# Mutating an antibody Fv against bacterial thymidylate synthase

The target, bacterial thymidylate synthase: MQITHLLEYTSRTQLRQWLAENHQTAKECWVTVNRSKQPRTDCIPYVEAVEEALCFGWIDSTVKRLPDGRCAQRLSPRRKSSHWTDLNLQRCRSLAERGLMTEAGWQAMPE

The starting Fv: VH: QVQLVQSGAEVKKPGASVKVSCKASGYTFRKRIMHWVRQAPGQGLEWMGWIYPGSGASNFAQIFQGRVTLTRDTSISTAYMDLNRLKSDDTAVYYCARDLYEGSKYYTQAFDVWGAGTTVTVSS VL: DIQMTQSPSSLSASVGDRVTITCQASQDIGKFLNWYQQQPGKAPKLLIYDATSLQTGVPSRFSGSGSGTDFTFTISSLQPEDIGTYYCQQGLTFPTFGGGTKLEIK

Predicted complex (target, then binder):
């Protein structure tokens, strides 16, 4: 799977802005993330990228390692019938309690 | 012409409840989040909660949890805010306000159209 | 909750003056920052959304800038109808407003 339009953000709020503008019209994005335990300032933590995706009814999928140690994380809209893990349901409840969930994220959740 | 028309002023005693209505016209009511914001006399603005009229899903500021209920009737394009166990410091103007964006446009929590406000006075 | 600190709390200026109001968020809110004007006895009116975007029908003398935690609202040449209280509001989480800036015309 080819990486198209890699989003090289350093803050979760940058990814949130992209999702706010594009979540209804885009088919996917690739965003640079840190999946290691060592902190980085040149990309966003993987969990934060997953959280922002969930806020807009999106989900993570394919990951590709980059030569510099970052990962390119694919995000895309959830399918209506997609499986929900307990972890992601818990994340969504936490996001709602923190005020981060959007209407789009709420609409994507199971009944 | 987008318009939000609110119910008239209310005078209540402490411990009572109030229900404020907000009738929308000029847009697709079920597709835009409706927010509720209040303003105590001489004070700033305080967000209370939102409702998505399409599903009835809602959420609230922490300080209103358990006291506020947001509902709607899509057949008459009307949103409702119920506040119970009223206290004197609930005396305020209560506004409904439409979220700027539909789901097909940029998401933001900006409020582009406001009702004229409903004054609720809570006094013994 | 994200606290919004607005400065100054009041100011007085003459027609034609450049007016600047600042707003500071208690944490990074990206560009999720909106500005409103509330004239006496009226509901608030949206002027600027997403920190810099001018709402339809709002005169170009109004502008916004900033991202992260520090935001600025500017009126390039004050007009008599610009009287009122100005509020910033973050839209990242549960919306919260600044304390307001009361603008008076000398």
């Amino acid at each position: 799977m080819q990486i198209t339009h890699l989003l090289e953000y350093t803050s979760r709020t940058q990814l949130r802005q992209w999702l706010a503008e594009n979540h209804q019209t885009a088919k996917e994005c690739w965003v640079t993330v840190n999946r290691s335990k060592q902190p980085r300032t040149d990309c966003i933590p993987y969990v934060e990228a997953v959280e922002e995706a969930l806020c807009f009814g999106w989900i993570d999928s394919t990951v590709k390692r980059l030569p510099d140690g970052r990962c390119a994380q694919r995000l895309s809209p959830r399918r209506k019938s997609s499986h929900w893990t307990d972890l992601n349901l818990q994340r969504c409840r936490s996001l709602a309690e923190r005020g981060l969930m959007t209407e789009a994220g709420w609409q994507a959740m199971p009944e | 012409q987008v318009q939000l028309v609110q119910s008239g002023a209310e005078v209540k005693k402490p411990g009572a409840s109030v229900k404020v209505s907000c009738k929308a016209s000029g847009y697709t009511f079920r597709k835009r989040i409706m927010h509720w914001v209040r303003q105590a006399p001489g004070q700033g603005l305080e967000w209370m909660g939102w409702i998505y009229p399409g599903s009835g899903a809602s959420n609230f500021a922490q300080i209103f949890q358990g006291r506020v209920t947001l509902t709607r009737d899509t057949s008459i394009s009307t949103a409702y805010m119920d506040l119970n166990r009223l206290k004197s410091d609930d005396t305020a103007v209560y506004y409904c306000a439409r979220d700027l964006y539909e789901g097909s446009k940029y998401y933001t929590q900006a409020f582009d159209v406001w009702g004229a406000g409903t004054t609720v006075t809570v006094s013994s | 909750d994200i606290q919004m600190t607005q400065s100054p709390s009041s100011l007085s200026a003459s027609v034609g003056d450049r007016v600047t109001i600042t707003c500071q968020a208690s944490q990074d809110i990206g560009k999720f920052l909106n500005w409103y004007q509330q004239q006496p006895g009226k509901a608030p009116k949206l002027l600027i959304y997403d920190a810099t975007s001018l709402q339809t029908g709002v005169p170009s003398r109004f502008s916004g800038s900033g991202s992260g935690t520090d935001f600025t609202f500017t009126i390039s040449s004050l007009q008599p109808e610009d009287i009122g209280t100005y509020y910033c509001q973050q839209g990242l989480t549960f919306p919260t407003f600044g304390g307001g800036t009361k603008l008076e015309i000398k």

All structures and binding outcomes here were computed, not measured.

## L:Asp28Glu

We began with L:Asp28Glu (H: and L: mark the binder's chains, each numbered sequentially; unprefixed residues are the target's). This CDR-L1 aspartate hydrogen-bonded to Ser11 and Thr13, where a target helix began.

With the mutation applied, predicted binding weakened, so the starting design remained the parent. Glutamate kept Thr13 but lost Ser11, and H:Asn59 let go of the Ala96 backbone. The shorter acid probably fitted better.

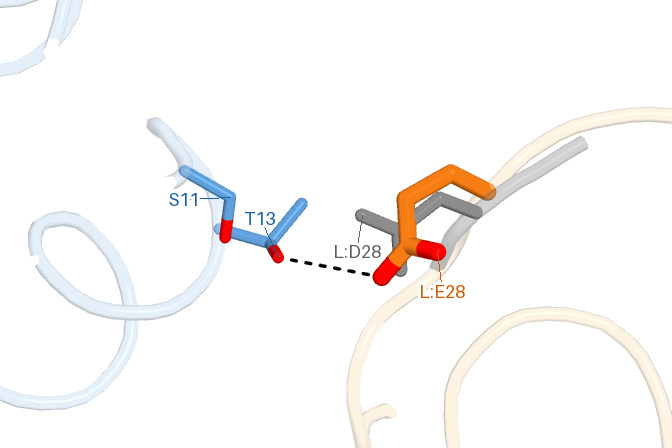
L:Asp28Glu beside Ser11 and Thr13, with the old side chain gray, the new one orange and target residues blue. In every panel, a dashed line is a polar contact in that particular model; the discussion ignores those that don't recur across predictions.

## H:Ser55Leu

In CDR-H2, we replaced a serine that hydrogen-bonded to Gln107 with leucine.

Predicted binding went down, and the parent stayed. Leucine only grazed Trp106 and Glu111, H:Asp99 came near the like-charged Glu103, and light-chain hydrogen bonds to Ser11 and Arg16 disappeared. Trading a small hydroxyl for greasy bulk apparently shifted the pose.

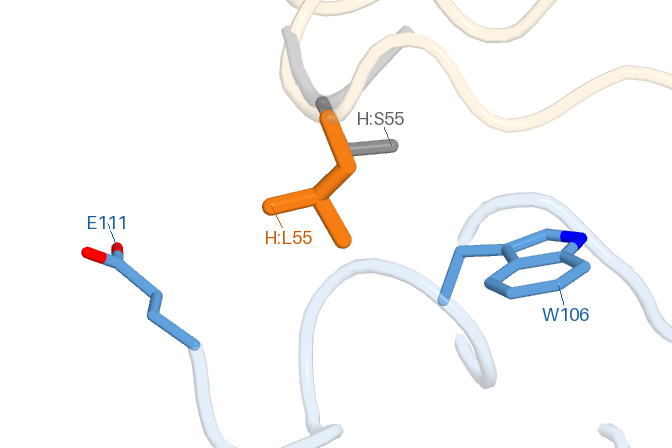
H:Ser55Leu with Trp106 and Glu111, the old binder laid onto the new pose.

## L:Leu92Tyr

Now to CDR-L3, where L:Leu92 lay against Arg16 and Leu100, its backbone hydrogen-bonding to Arg16.

Relative to the parent, tyrosine strengthened the predicted association, and we carried it forward. It still rested on both residues, added Thr13, and hydrogen-bonded to Arg12 and Glu52. A ring tipped with a hydroxyl seemed to suit this partly greasy, partly charged site.

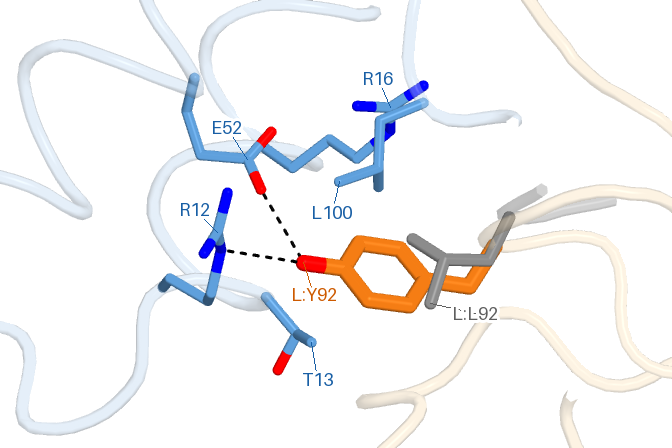
L:Leu92Tyr among Arg12, Thr13, Arg16, Glu52 and Leu100.

## H:Tyr107Glu

In CDR-H3, H:Tyr107 leaned on Phe56 and Thr102, and this variant made it glutamate.

The mutation gave an essentially conserved predicted affinity and was not adopted. Glutamate kept Thr102, lost Phe56, and hydrogen-bonded to the backbone of Glu103 and Ala104. Those polar contacts may have offset the missing ring.

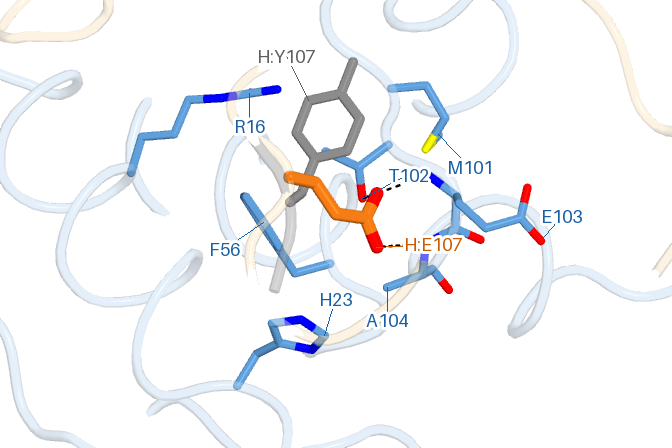
H:Tyr107Glu near Phe56, Thr102, Glu103 and Ala104.

## H:Ser55Thr

We returned to H:Ser55, which by now only brushed Glu103 and Gln107, and tried threonine.

The computed verdict was no real departure from the parent, which we kept. Threonine was equally peripheral, although H:Tyr106 gained a hydrogen bond to Glu21. Unlike leucine, another small hydroxyl residue appeared to be tolerated.

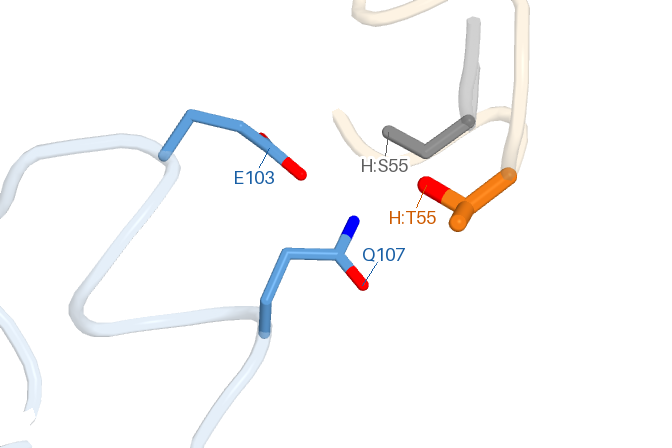
H:Ser55Thr beside Glu103 and Gln107.

## H:Gln109Arg

Next came arginine at H:Gln109, a CDR-H3 residue with no consistent target contact.

With this change, modelled binding strengthened, and the variant became the parent. Arginine hydrogen-bonded to the Met101 backbone, while H:Ile33 and H:Tyr52 settled against Trp106, and H:Trp50 against Gly99. Its longer reach plausibly drew the heavy chain into closer contact.

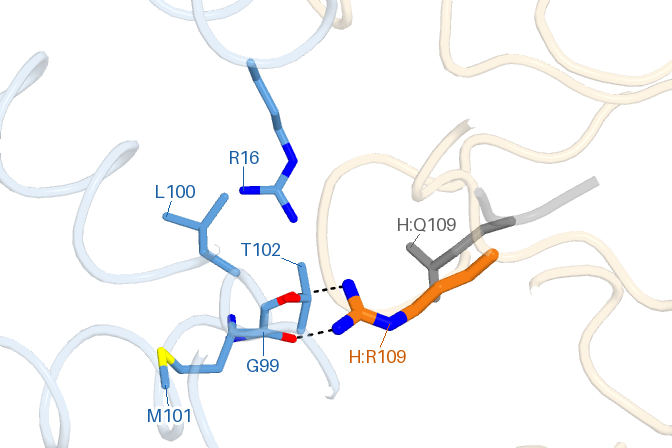
H:Gln109Arg near Gly99, Leu100, Met101 and Thr102.

## H:Tyr107His

In this parent, H:Tyr107 touched Ala20, Phe56, Thr102 and Glu103. What would histidine do?

Predicted binding went up, and we kept the mutation. Yet histidine made no lasting contact itself. Instead, H:Tyr106 took over Phe56 and Thr102, and H:Lys105 formed a salt bridge with Glu21, while contacts with Gly99, Gln107 and His23 fell away. The benefit probably came from a rearranged loop, which glutamate had apparently not produced in the earlier parent.

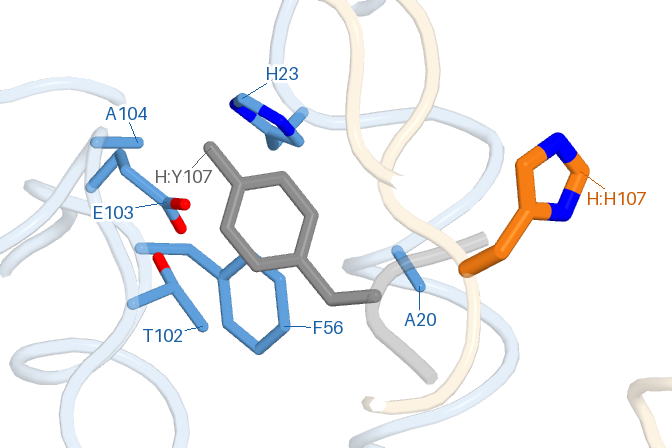
H:Tyr107His near Ala20, Phe56, Thr102 and Glu103.

## H:Ser104Phe

Along the same loop, H:Ser104 hydrogen-bonded through its backbone to Gln24. We tried phenylalanine.

Against the parent, this greatly weakened the predicted association and was dropped. The ring met Gln24, Glu103, Ala104 and Gln107, the backbone bond moved to His23, and H:His107 reached Phe56 and Thr102. But H:Tyr101 no longer rested on Glu103, nor H:Lys105 on Glu21. The bulk likely displaced a well-seated loop, despite adding contacts.

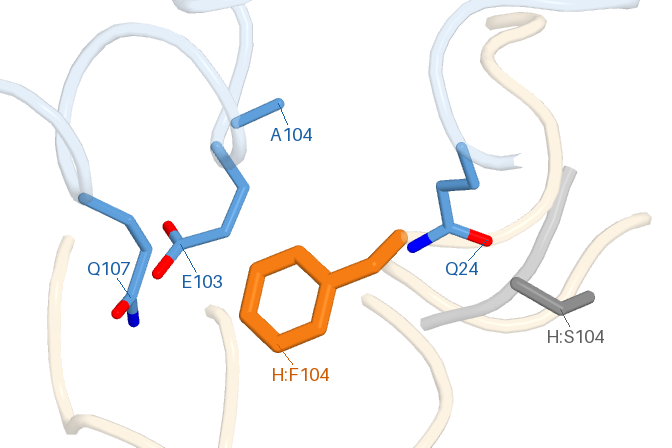
H:Ser104Phe with Gln24, Glu103, Ala104 and Gln107.

## H:Gly103Asp

Its neighbor H:Gly103, which just skimmed Gln24, became aspartate.

The variant's predicted affinity was compromised, so glycine stayed. The new residue's backbone hydrogen-bonded to Gln24, and contacts with Glu103, Gly99 and Gln107 returned. However, H:Lys105 lost its Glu21 salt bridge and H:Tyr106 its packing on Ala20. The loop may have needed glycine's flexibility, or suffered from an extra negative charge.

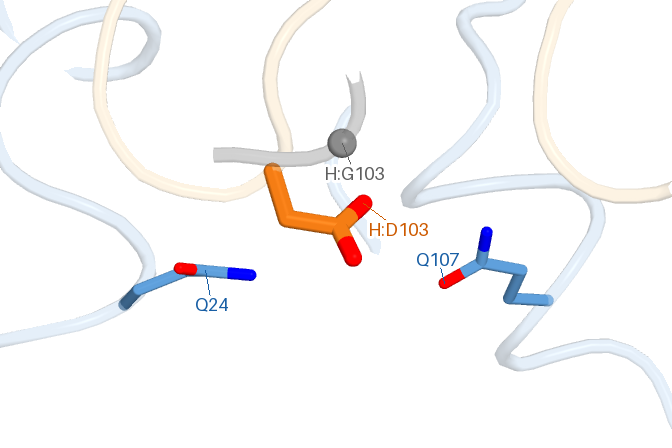
H:Gly103Asp with Gln24 and Gln107.

## L:Ile29Phe

Back in CDR-L1, we put phenylalanine in place of L:Ile29, which scarcely met Thr13.

The prediction was a decline from the parent, and we set it aside. Phenylalanine was just as marginal at Thr13, so the contacts did not explain the result. Perhaps isoleucine supported the loop from within.

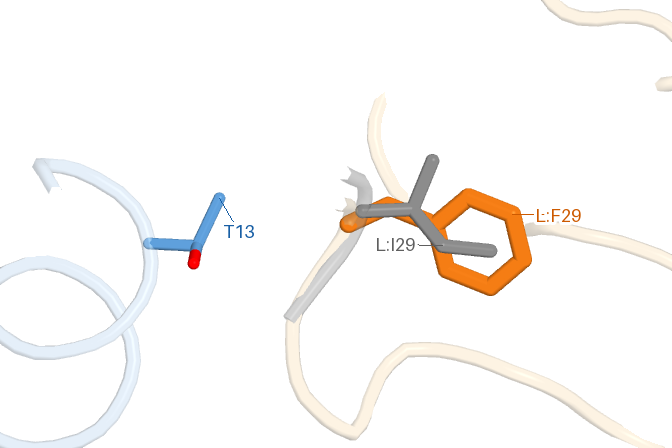
L:Ile29Phe near Thr13.

## L:Phe32His

Nearby, L:Phe32 lay across Arg16 and Gln17 on the target helix, and we exchanged it for histidine.

With that exchange, predicted binding weakened sharply, and phenylalanine stayed. The variant could not be placed reliably, leaving no contacts to read. Presumably the smaller, more polar ring covered those long side chains poorly.

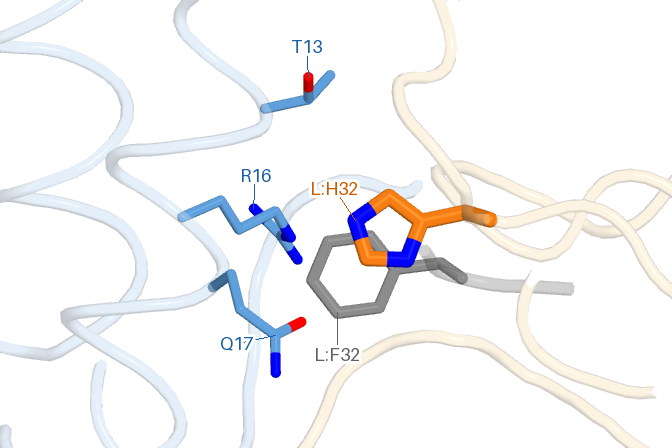
L:Phe32His with Thr13, Arg16 and Gln17.

## L:Gly30His

We also tried histidine at L:Gly30, which had only a glancing contact with Thr13.

Predicted binding went far down, and the parent stood. Again, no trustworthy pose emerged. A side chain might have crowded the helix, or the loop might have needed a backbone shape that glycine adopts easily.

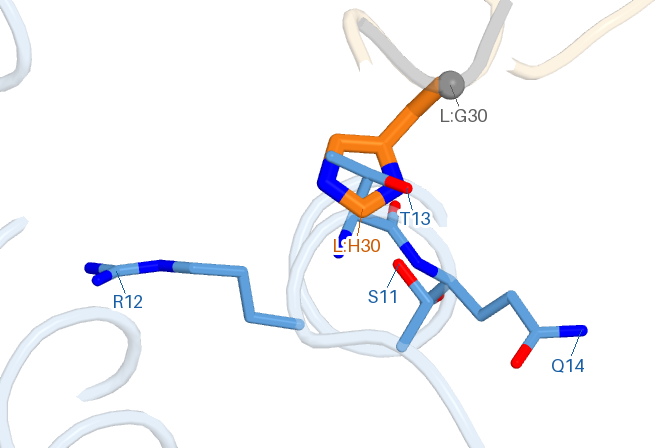
L:Gly30His near Ser11, Arg12, Thr13 and Gln14, the variant laid onto the parent's pose.

## L:Tyr92Arg

Then we substituted arginine for L:Tyr92, which hydrogen-bonded to Arg12 and Glu52 and nestled against Thr13, Arg16 and Leu100.

Compared with the parent, the modelled association was much weaker, so tyrosine remained. The binding arrangement became uncertain. Although Glu52 offered a partner, a positive charge beside Arg12 and Arg16 was probably unwelcome where uncharged leucine and tyrosine had both fitted.

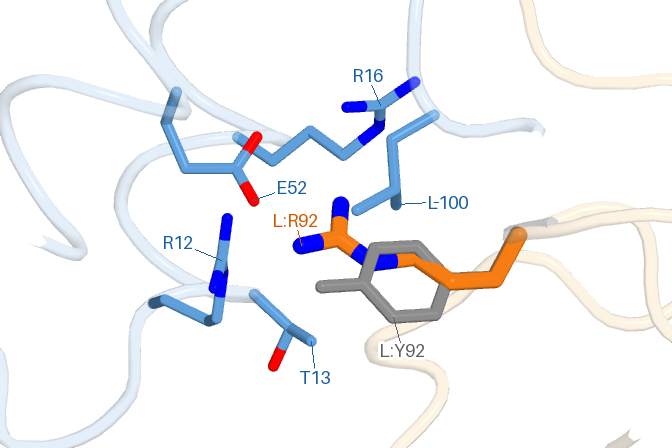
L:Tyr92Arg among Arg12, Thr13, Arg16, Glu52 and Leu100, the variant laid onto the parent's pose.

## L:Ile29Pro

We revisited L:Ile29, still at the fringe of Thr13, with proline.

Its predicted affinity was severely compromised, and we discarded it. Proline hardly touched Thr13 either, but across the interface H:Tyr101 and H:Lys105 lost their packing on Glu103 and Glu21. Together with phenylalanine, this suggested that isoleucine helped shape CDR-L1 and thereby orient the Fv.

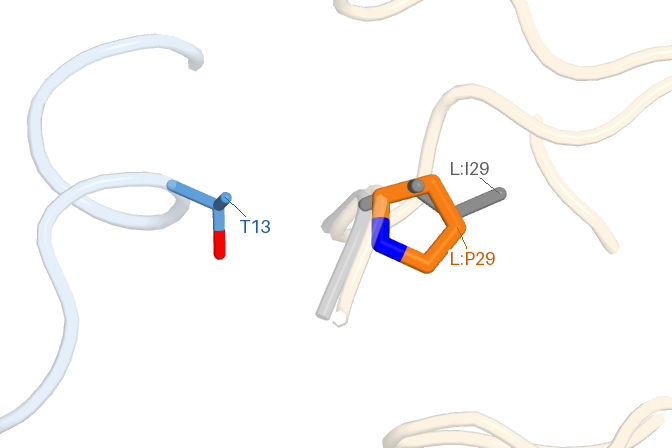
L:Ile29Pro near Thr13.

## L:Lys31Ala

In the same loop, L:Lys31 rested on Gln17, and we trimmed it to alanine.

The computed result was a decline, leaving the parent unchanged. Alanine barely reached Gln17, and H:Ser104 lost its backbone bond to Gln24. Lysine's long side chain likely supplied useful packing.

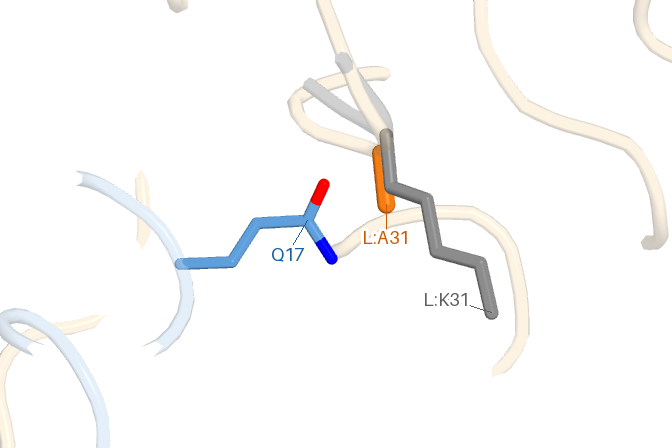
L:Lys31Ala beside Gln17.

## What the predictions favored

The best design carried L:Leu92Tyr, H:Gln109Arg and H:Tyr107His: VH: QVQLVQSGAEVKKPGASVKVSCKASGYTFRKRIMHWVRQAPGQGLEWMGWIYPGSGASNFAQIFQGRVTLTRDTSISTAYMDLNRLKSDDTAVYYCARDLYEGSKYHTRAFDVWGAGTTVTVSS VL: DIQMTQSPSSLSASVGDRVTITCQASQDIGKFLNWYQQQPGKAPKLLIYDATSLQTGVPSRFSGSGSGTDFTFTISSLQPEDIGTYYCQQGYTFPTFGGGTKLEIK

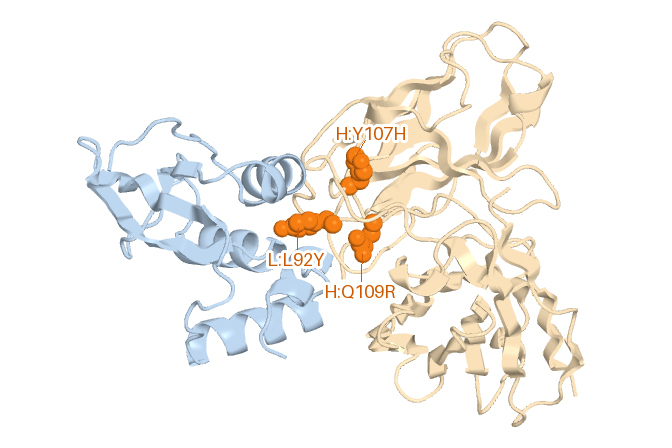
The final complex, with the target pale blue, the binder pale orange and the side chains that differ from the start as orange spheres.

Its predicted binding was far better than the start's, with a confidently modelled interface. So what did this target want?

Along the helix bearing Arg16, the predictions favored a short acid at L:Asp28 for Ser11 and Thr13, a long side chain at L:Lys31, and a nonpolar ring at L:Phe32. Beside them, L:Tyr92 combined packing with hydrogen bonds to Arg12 and Glu52. L:Thr93 and L:Phe94 covered Glu97 through Leu100, and H:Ile33 and H:Trp50 met Trp106, though these were never varied.

In CDR-H3, the favored arrangement put aromatic H:Tyr106 on Ala20, Phe56 and Thr102, with histidine next door leaving that patch free. Positive side chains answered the target's acids: H:Lys105 paired with Glu21, and H:Arg109 ultimately with Glu103, although H:Asp99 remained near that same acid.

The predictions argued against positive charge at L:92, leucine at H:55, and replacing L:Ile29 with a ring or proline. They also favored keeping L:Gly30, H:Gly103 and H:Ser104 small, probably because these residues let the loops present their neighbors to the target.